Interviewer: The target is a luciferase domain-containing protein from Bacteria candidate phyla: MACARLSMAECRRSTPMSRRFRGMGKGRKTRRALERGGAGPAQQINEAVADWPSVRITPMFGRWGYFVGETLFACFPLRQKERDLWVRLTPDDQRRALVDTRIRPHRRFSRRGWVELDVEGAEDLGRAVRWLRRAYAAATRRPPDATAADR

The starting minibinder is: MKAWVRVAGARDGIFDVYTEDGRDIMLDVEPSEISPAEVERLRRMMEERGPVEVEVEDDADDDEIDREAIATLRRALLQ

The predicted pose of the binder on its target:
């Protein structure tokens, strides 16, 4: 279940429809339904990760931020014209991801494990979720070595 | 031009920067530049006063923006 606070921020604008979207698959049938239903890529990503343990979805300037605890593992643009998902991977996963030509090194923080991939439709979403899960796993395991999270 | 900075991930020293010309810049700050305790102070200050405003050259690249943002944040901590 998505955090109620995130829903409340969106509720002022629209969230009642999330109740009738139980079933999930209805809005994904066609490109046109996606465009009309407000089920844009950001909402689909948010729904895909919302129930992962300890995930927090919080807006940043211009982007959704995806955190586990206080560790950012991904972000995705709020603006419709941009569709590049950023995910932070371990060096090994980054090398594996970059074999896929649809995935590219992050424009500034590639050496810190970040990559970029576009998310427009259902085929992109599946790929995105796979790498989001890897980024989530990395963030969960990443020791905050300078500030070791007390477990 | 103007940019605005806020804390996005307090435990990791992640700051969110937005510039007047529309760039979204994620800033990943080393603890030696701004300590975790200082990041938490900045987070609290920003909750009360909003994002910190930074002045940069109109043609600043991302590295210059990073340096100016960090310098401005350190000045804010002195107040």
């Amino acid at each position: 279940m998505a955090c109620a606070r995130l829903s409340m921020a969106e509720c002022r604008r629209s969230t009642p429809m999330s109740r009738r979207f139980r079933g999930m698959g209805k809005g994904r049938k066609t490109r046109r339904a996606l465009e009309r239903g407000g089920a844009g890529p950001a909402q689909q990503i948010n729904e895909a990760v919302a129930d992962w343990p300890s995930v927090r979805i919080t807006p940043m300037f211009g982007r959704w931020g995806y955190f586990v605890g206080e560790t950012l593992f991904a972000c995705f643009p709020l603006r419709q014209k941009e569709r590049d998902l950023w995910v932070r991977l371990t060096p090994d996963d980054q090398r594996r991801a970059l074999v896929d030509t649809r995935i590219r090194p992050h424009r500034r923080f590639s050496r810190r494990g970040w990559v970029e991939l576009d998310v427009e439709g259902a085929e992109d979403l599946g790929r995105a979720v796979r790498w989001l899960r890897r980024a989530y796993a990395a963030a969960t395991r990443r020791p905050p070595d300078a500030t070791a999270a007390d477990r | 031009m103007k940019a605005w900075v806020r804390v996005a991930g307090a435990r990791d020293g992640i700051f969110d920067v937005y510039t007047e010309d529309g760039r979204d810049i994620m800033l990943d700050v080393e603890p030696s530049e701004i300590s975790p305790a200082e990041v938490e102070r900045l987070r609290r200050m920003m909750e009360e006063r909003g994002p910190v405003e930074v002045e940069v050259e109109d043609d600043a690249d991302d590295d210059e923006i990073d340096r100016e943002a960090i310098a401005t944040l350190r000045r804010a901590l002195l107040q």

Every structure and every effect on binding discussed here comes from computation, not experiment.

The first candidate makes Arg11Asn and Asp24Ile in the binder. What happens?

Designer: The pair is expected to hurt. It removes charges from a loop and the third strand, but neither version settles reliably on the target, so contacts can't explain why. The starting design remains the parent sequence.

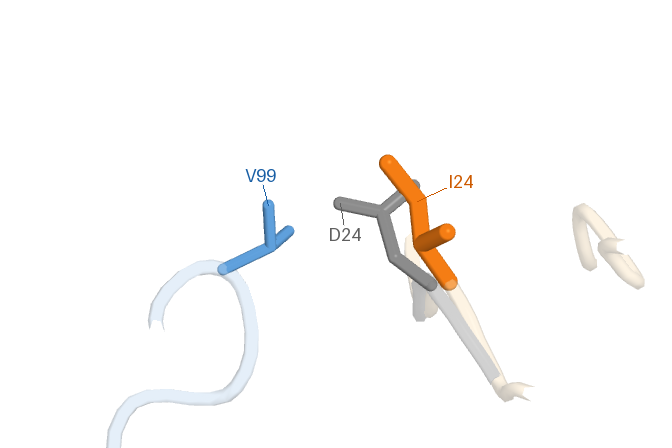
Asp24Ile near target Val99, with the old binder laid onto the new pose; the old side chain is gray, the new one orange and the target blue. Throughout, dashed lines are the polar contacts of just the one model drawn; a bond that most other predictions lack is treated as absent in the text.

Interviewer: What about Asp12Asn?

Designer: It is expected to enhance affinity greatly. The binder now has a credible pose, with loop residue Asn12 resting on target Thr71 and hydrogen-bonding to the backbone of target Leu72. An amide can donate hydrogen bonds where a carboxylate cannot, which may suit this strand. This becomes the parent sequence.

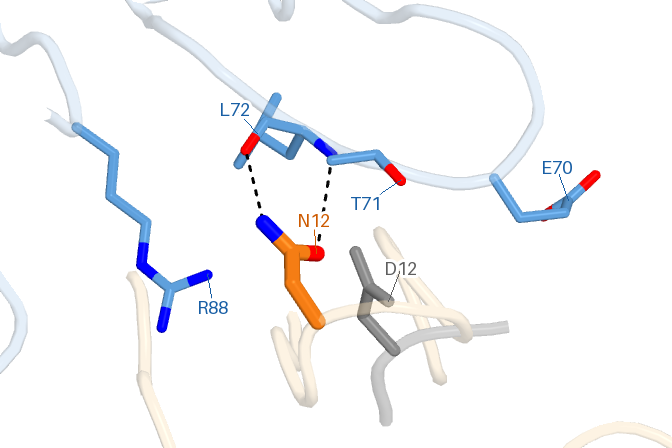
Asp12Asn with target Glu70, Thr71, Leu72 and Arg88.

Interviewer: And Gly22Glu with Met26Gln, in the third strand?

Designer: They are predicted to be strongly deleterious, and the pose becomes uncertain. Gly22 only grazes target Arg79, whereas Met26 lies against target Trp86, Phe109 and Trp114. A polar amide probably suits that aromatic patch poorly, though either mutation could be responsible.

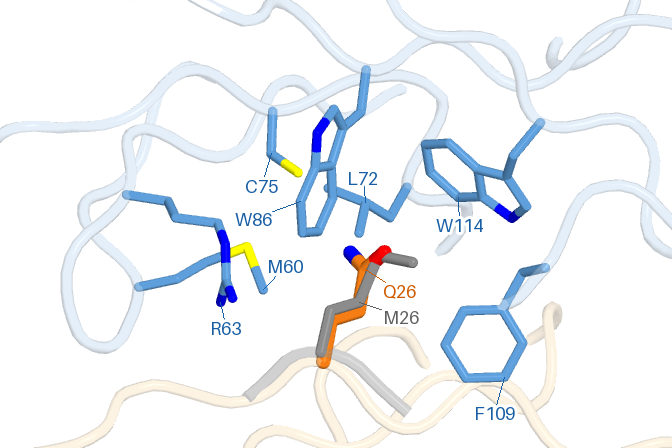
Met26Gln laid onto the earlier pose, with target Trp86, Phe109 and Trp114.

Interviewer: How do Ile25Leu and Asp63Gln fare?

Designer: They are expected to help, and both are carried forward. Leu25 leans on target Arg108, which isoleucine scarcely reached, and the binder's Met26 gains a backbone hydrogen bond to that arginine. Position 63, in the second helix, gives up its salt bridge to Arg108, so the strand's gains may outweigh that loss.

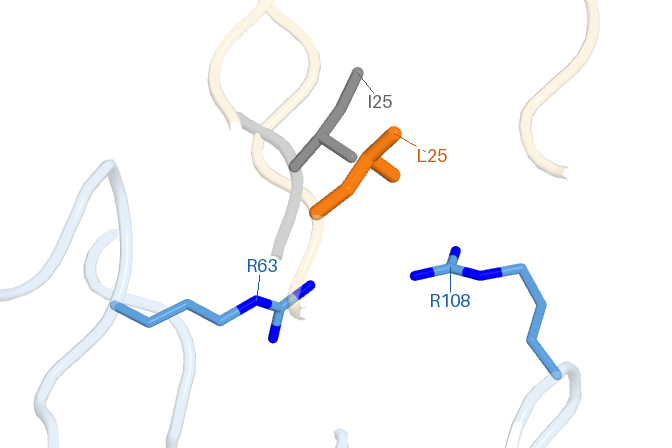
Ile25Leu with target Arg63 and Arg108.

Interviewer: Suppose we combine Arg6Gln and Leu25Ile?

Designer: That is expected to reduce affinity sharply, leaving no dependable pose. Arg6, in the first strand, had been lying against target Phe61, and Leu25 against target Arg108. Both contacts are altered at once, so I can't divide the blame.

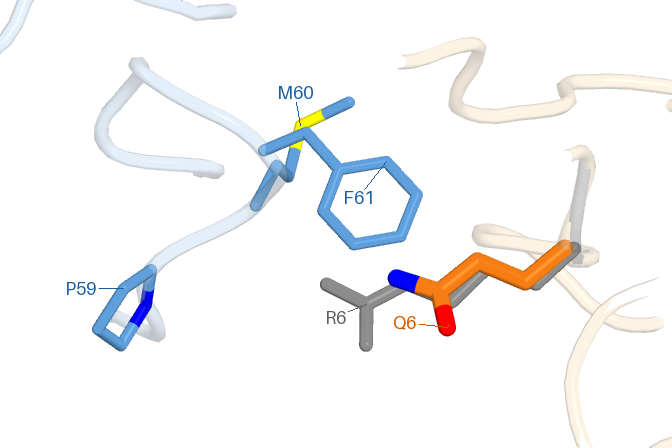
Arg6Gln laid onto the earlier pose, with target Pro59, Met60 and Phe61.

Interviewer: And Leu25Ile alone?

Designer: It is expected to hurt badly. Isoleucine again only brushes target Arg108. Branching closer to the backbone probably gives it a poorer fit, and the result supports a role for leucine in the earlier gain.

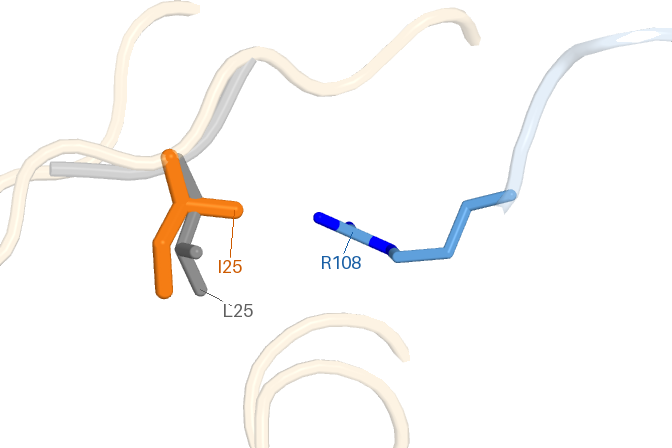
Leu25Ile beside target Arg108.

Interviewer: What does Ile14Met do?

Designer: It is predicted to be highly deleterious. Ile14, in the second strand, sits against target Leu72, and with methionine the binder has no clear placement. Both are hydrophobic, so isoleucine's compact shape or its preference for strands may be what matters.

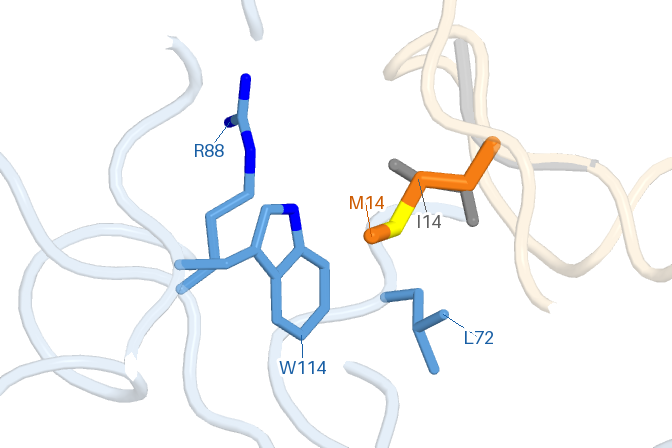
Ile14Met laid onto the earlier pose, with target Leu72, Arg88 and Trp114.

Interviewer: What about Tyr18Arg, Asp24Glu and Gln63Asp together?

Designer: The trio is expected to enhance affinity and gives the new parent sequence. Position 18, in the second strand, stays against target Phe61. Asp24 paired with target Arg63 but lay near the like charge of target Glu82. The longer Glu24 avoids that and bridges to target Arg79, still touching target Phe61 and Gly62. The binder's restored Asp63 just grazes target Arg108, while Leu25 loses its packing there. Better charge pairing is plausible, but no mutation is isolated.

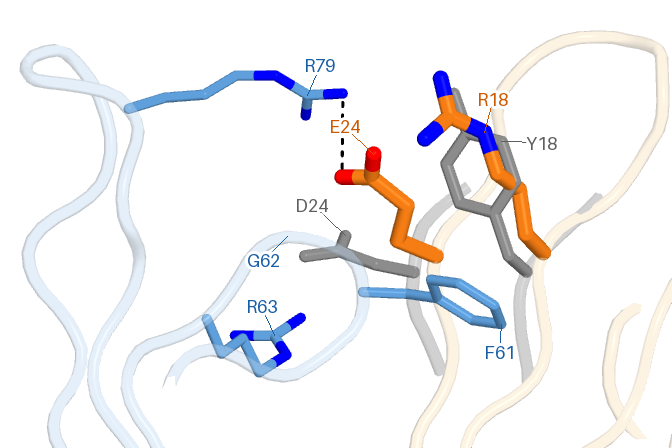
Asp24Glu and Tyr18Arg with target Phe61, Gly62, Arg63 and Arg79.

Interviewer: And Asp62Arg, in the second helix?

Designer: That is expected to hurt. Both side chains touch target Arg108, so the contacts offer little explanation. Putting a positive charge beside that arginine is a likely cost.

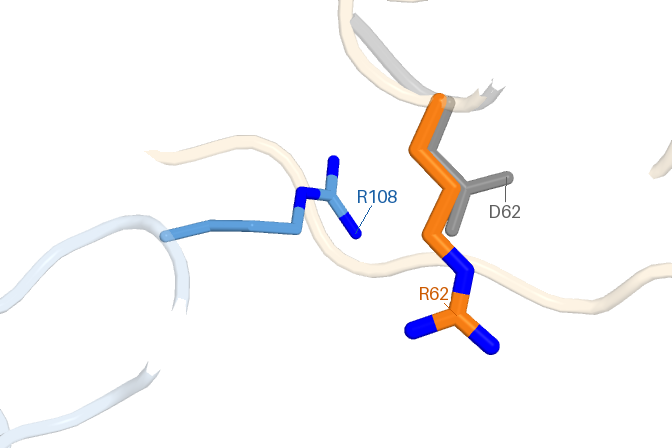
Asp62Arg beside target Arg108, with the old binder laid onto the new pose.

Interviewer: How does Glu24Trp do?

Designer: It is expected to reduce affinity substantially. Tryptophan contacts target Phe61 and Arg63, but the salt bridge to target Arg79 disappears, as does the hydrogen bond from the binder's Asp16 to the Phe61 backbone. Extra bulk apparently can't replace those polar interactions.

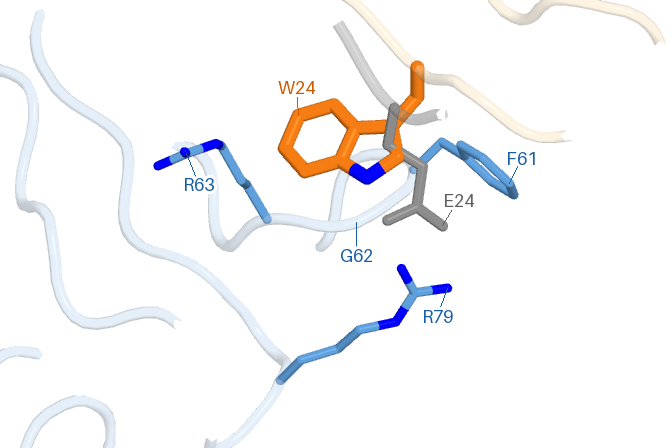
Glu24Trp with target Phe61, Gly62, Arg63 and Arg79.

Interviewer: What about Glu24Asn with Asp28Ala?

Designer: This candidate is predicted to be very deleterious. Asn24 trades the bridge to target Arg79 for a backbone hydrogen bond to target Arg63. Asp28, in the third strand, had bridged to target Arg88 and Arg112, hydrogen-bonded to Trp114 and touched Phe109; alanine keeps only Phe109. The binder's Val29 gains a backbone bond to Arg112, seemingly too little to offset two lost acids.

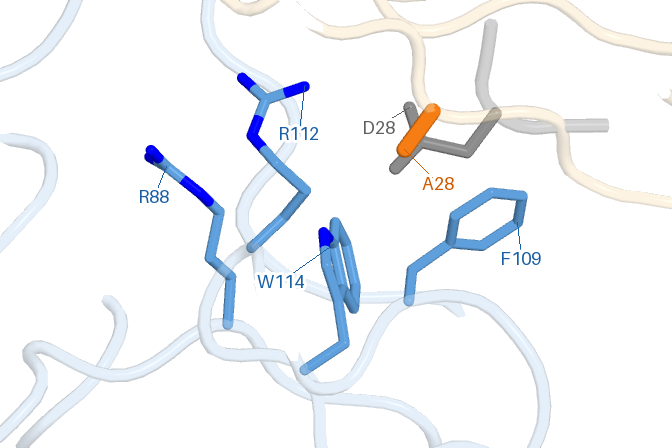
Asp28Ala with target Arg88, Phe109, Arg112 and Trp114.

Interviewer: And Arg6Phe with Asp28Glu?

Designer: They are expected to hurt a great deal, and no convincing pose remains. Glutamate keeps the charge but may be too long for Asp28's network. Phenylalanine could equally disturb the contact Arg6 made with target Phe61.

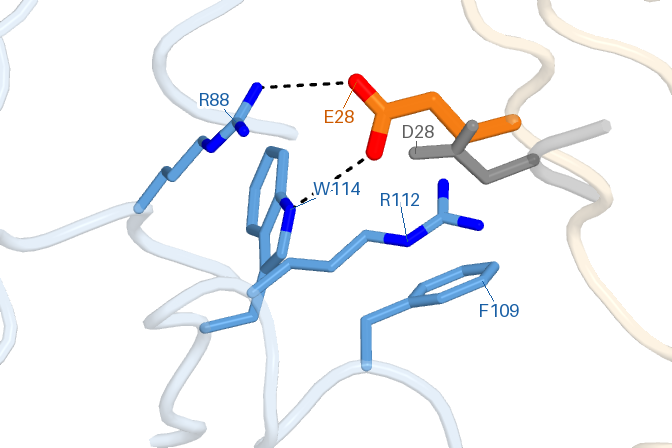
Asp28Glu with target Arg88, Phe109, Arg112 and Trp114.

Interviewer: What comes of Arg6Asn, Asp16Glu and Glu24Asn?

Designer: Affinity is expected to fall steeply, and the binder shifts. Asn6 leaves target Phe61, Glu16 keeps its backbone bond there but loses target Met60, and Asn24 loses target Arg79. The binder's Ala8, Ile14 and Met26 now meet Phe61 while Arg18 leaves it. Ala10 and Asn12 lose their bonds to the backbone of target Glu70 and Leu72, so the cost probably spreads beyond the mutated sites.

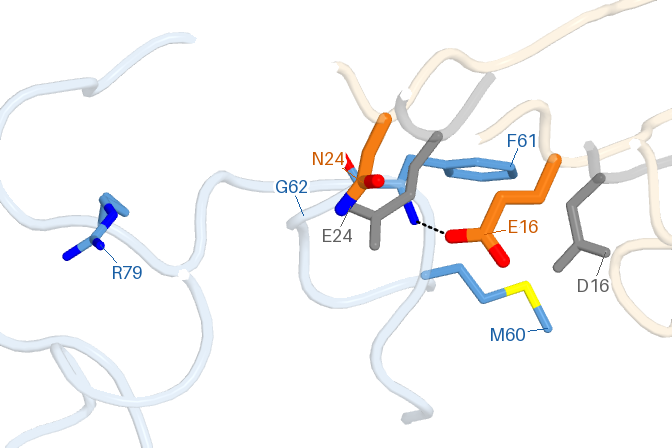
Glu24Asn and Asp16Glu with target Met60, Phe61, Gly62 and Arg79.

Interviewer: How about Gly22Asp, Asp28Val and Asp63Asn?

Designer: They are predicted to be severely deleterious, with no trustworthy pose. The binder's Gly22 and Asp63 had little or no contact, so I suspect valine, which cannot pair with target Arg88 and Arg112. That remains an inference.

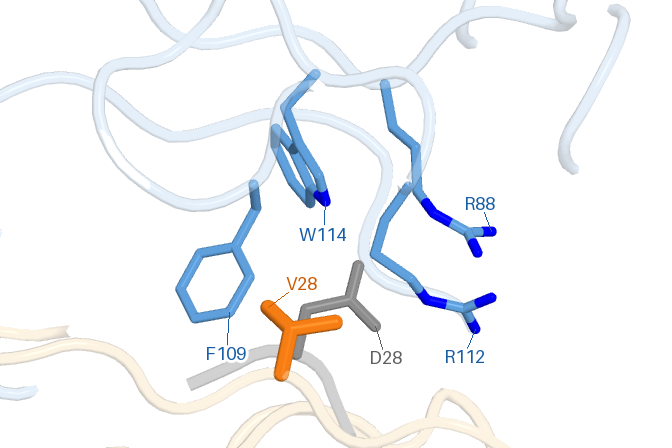
Asp28Val laid onto the earlier pose, with target Arg88, Phe109, Arg112 and Trp114.

Interviewer: And reverting two positions, with Asn12Asp and Glu24Asp?

Designer: That is expected to reduce affinity. Asp12 loses the bond to the target's Leu72 backbone, and Asp24 makes a backbone bond to target Arg63 instead of bridging to Arg79. The binder's Asp28 and Glu30 also lose bridges to target Arg88 and Arg111, respectively. A new contact between binder Arg11 and target Pro144 doesn't appear to compensate.

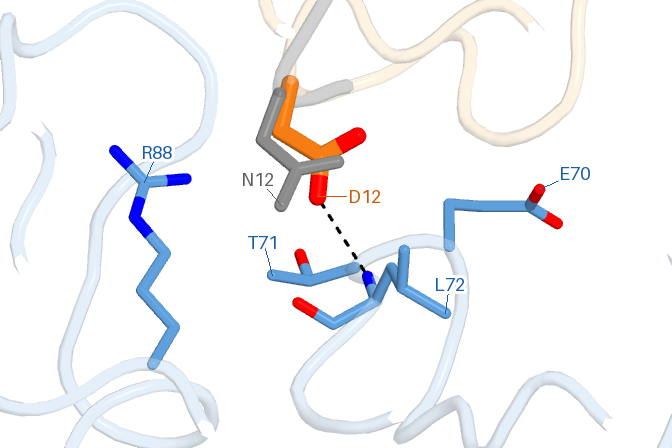
Asn12Asp with target Glu70, Thr71, Leu72 and Arg88.

Interviewer: What about Arg11Lys, Val17Thr and Asp66Glu?

Designer: The set is predicted to be neutral, so the parent sequence stays. Lys11 keeps the backbone pairing with target Glu70 and adds contact with Thr71. Position 17 skims target Phe61 either way. Glu66, in the second helix, retains the bridge to target Arg108 and also touches Phe109. Preserving the main interactions probably explains the tolerance.

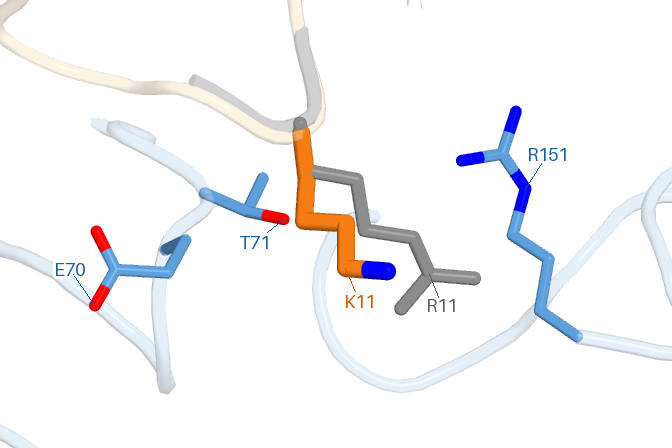
Arg11Lys with target Glu70, Thr71 and Arg151.

Interviewer: And Met26Lys?

Designer: It is expected to hurt greatly, and the pose is no longer reliable. Lysine would bring a charge into the patch of target Trp86, Phe109 and Trp114, in an arginine-rich region. This single mutation supports the idea that the site prefers a nonpolar side chain.

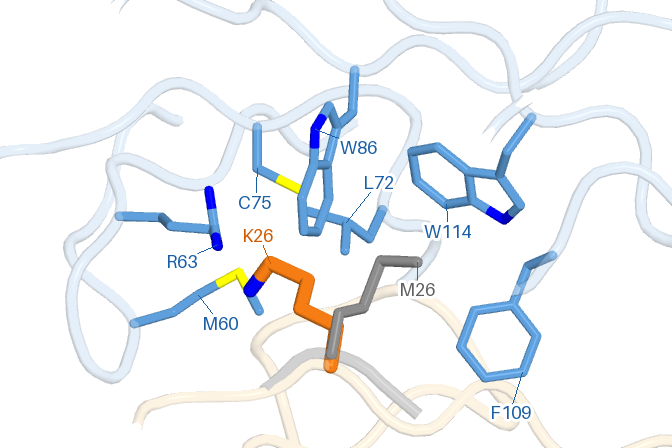
Met26Lys laid onto the earlier pose, with target Trp86, Phe109 and Trp114.

Interviewer: What happens with Arg11Lys and Asp28Gln?

Designer: A large drop in affinity is expected. Gln28 still touches target Phe109 and Arg112, bonds to Trp114 and adds a backbone bond to Arg112, but both salt bridges vanish. Lys11 holds target Glu70, though it now lies near the like charge of target Arg142. Since lysine appeared in a neutral candidate, the missing acid is the likelier cause.

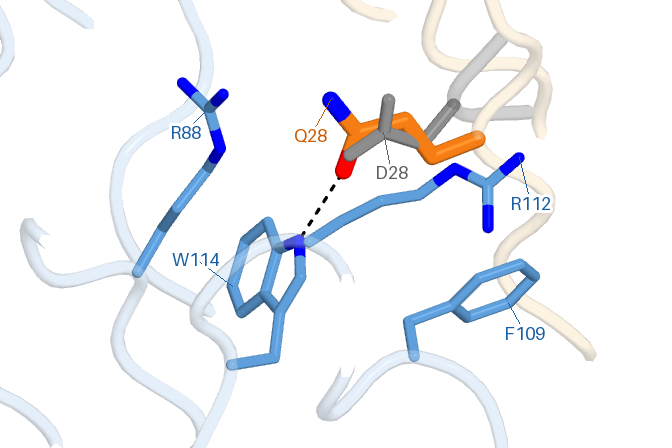
Asp28Gln with target Arg88, Phe109, Arg112 and Trp114.

Interviewer: And Ala8Tyr, in the first strand?

Designer: It is predicted to be markedly deleterious. Alanine hardly reaches target Met60 and Phe67, while tyrosine presses on both and hydrogen-bonds to the backbone of target Pro59. However, the binder's Ala10 loses its backbone pairing with target Glu70, suggesting that the ring displaces the neighboring loop.

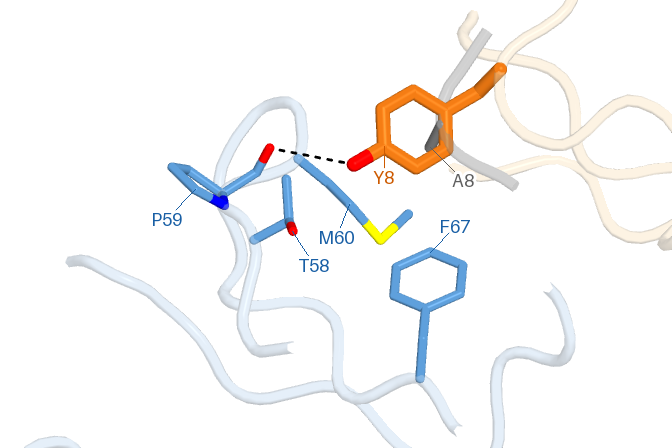
Ala8Tyr with target Thr58, Pro59, Met60 and Phe67.

Interviewer: Which design comes out best overall?

Designer: The one carrying Asp12Asn, Tyr18Arg, Asp24Glu and Ile25Leu, with position 63 back at aspartate. It has a well-defined predicted interface and is expected to bind far better than the start.

Its sequence is: MKAWVRVAGARNGIFDVRTEDGRELMLDVEPSEISPAEVERLRRMMEERGPVEVEVEDDADDDEIDREAIATLRRALLQ

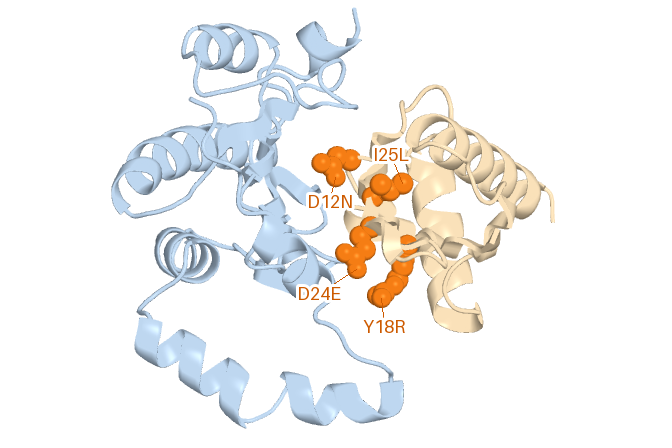
The final complex, with the target pale blue, the binder pale orange and side chains that differ from the start as orange spheres.

Interviewer: So what does this target want from a binder?

Designer: The predictions favor acids facing its arginines. Binder Asp28 pairs with target Arg88 and Arg112, Glu24 with Arg79, Glu30 with Arg111 and Arg112, and Asp66 with Arg108. Every candidate replacing Asp28 fares much worse, although each carries other mutations too.

They also favor nonpolar side chains of the proper shape: binder Met26 against target Trp86, Phe109 and Trp114, and binder Ile14 against target Leu72. Leucine is preferred to isoleucine at 25 where the two are compared directly, though its packing on target Arg108 is absent from the final design.

In the binder's loop, they favor Asn12 bonding to the target's Leu72 backbone, with positions 10 and 11 pairing with the backbone of target Glu70. Binder Arg6, Asp16, Arg18 and Glu24 surround target Phe61.

Conservative changes at binder positions 11, 17 and 66 look tolerable together. The predictions argue against large rings at 8 or 24, lysine at 26, arginine at 62 and aspartate at 12, and against added contacts that cost an existing salt bridge or backbone hydrogen bond.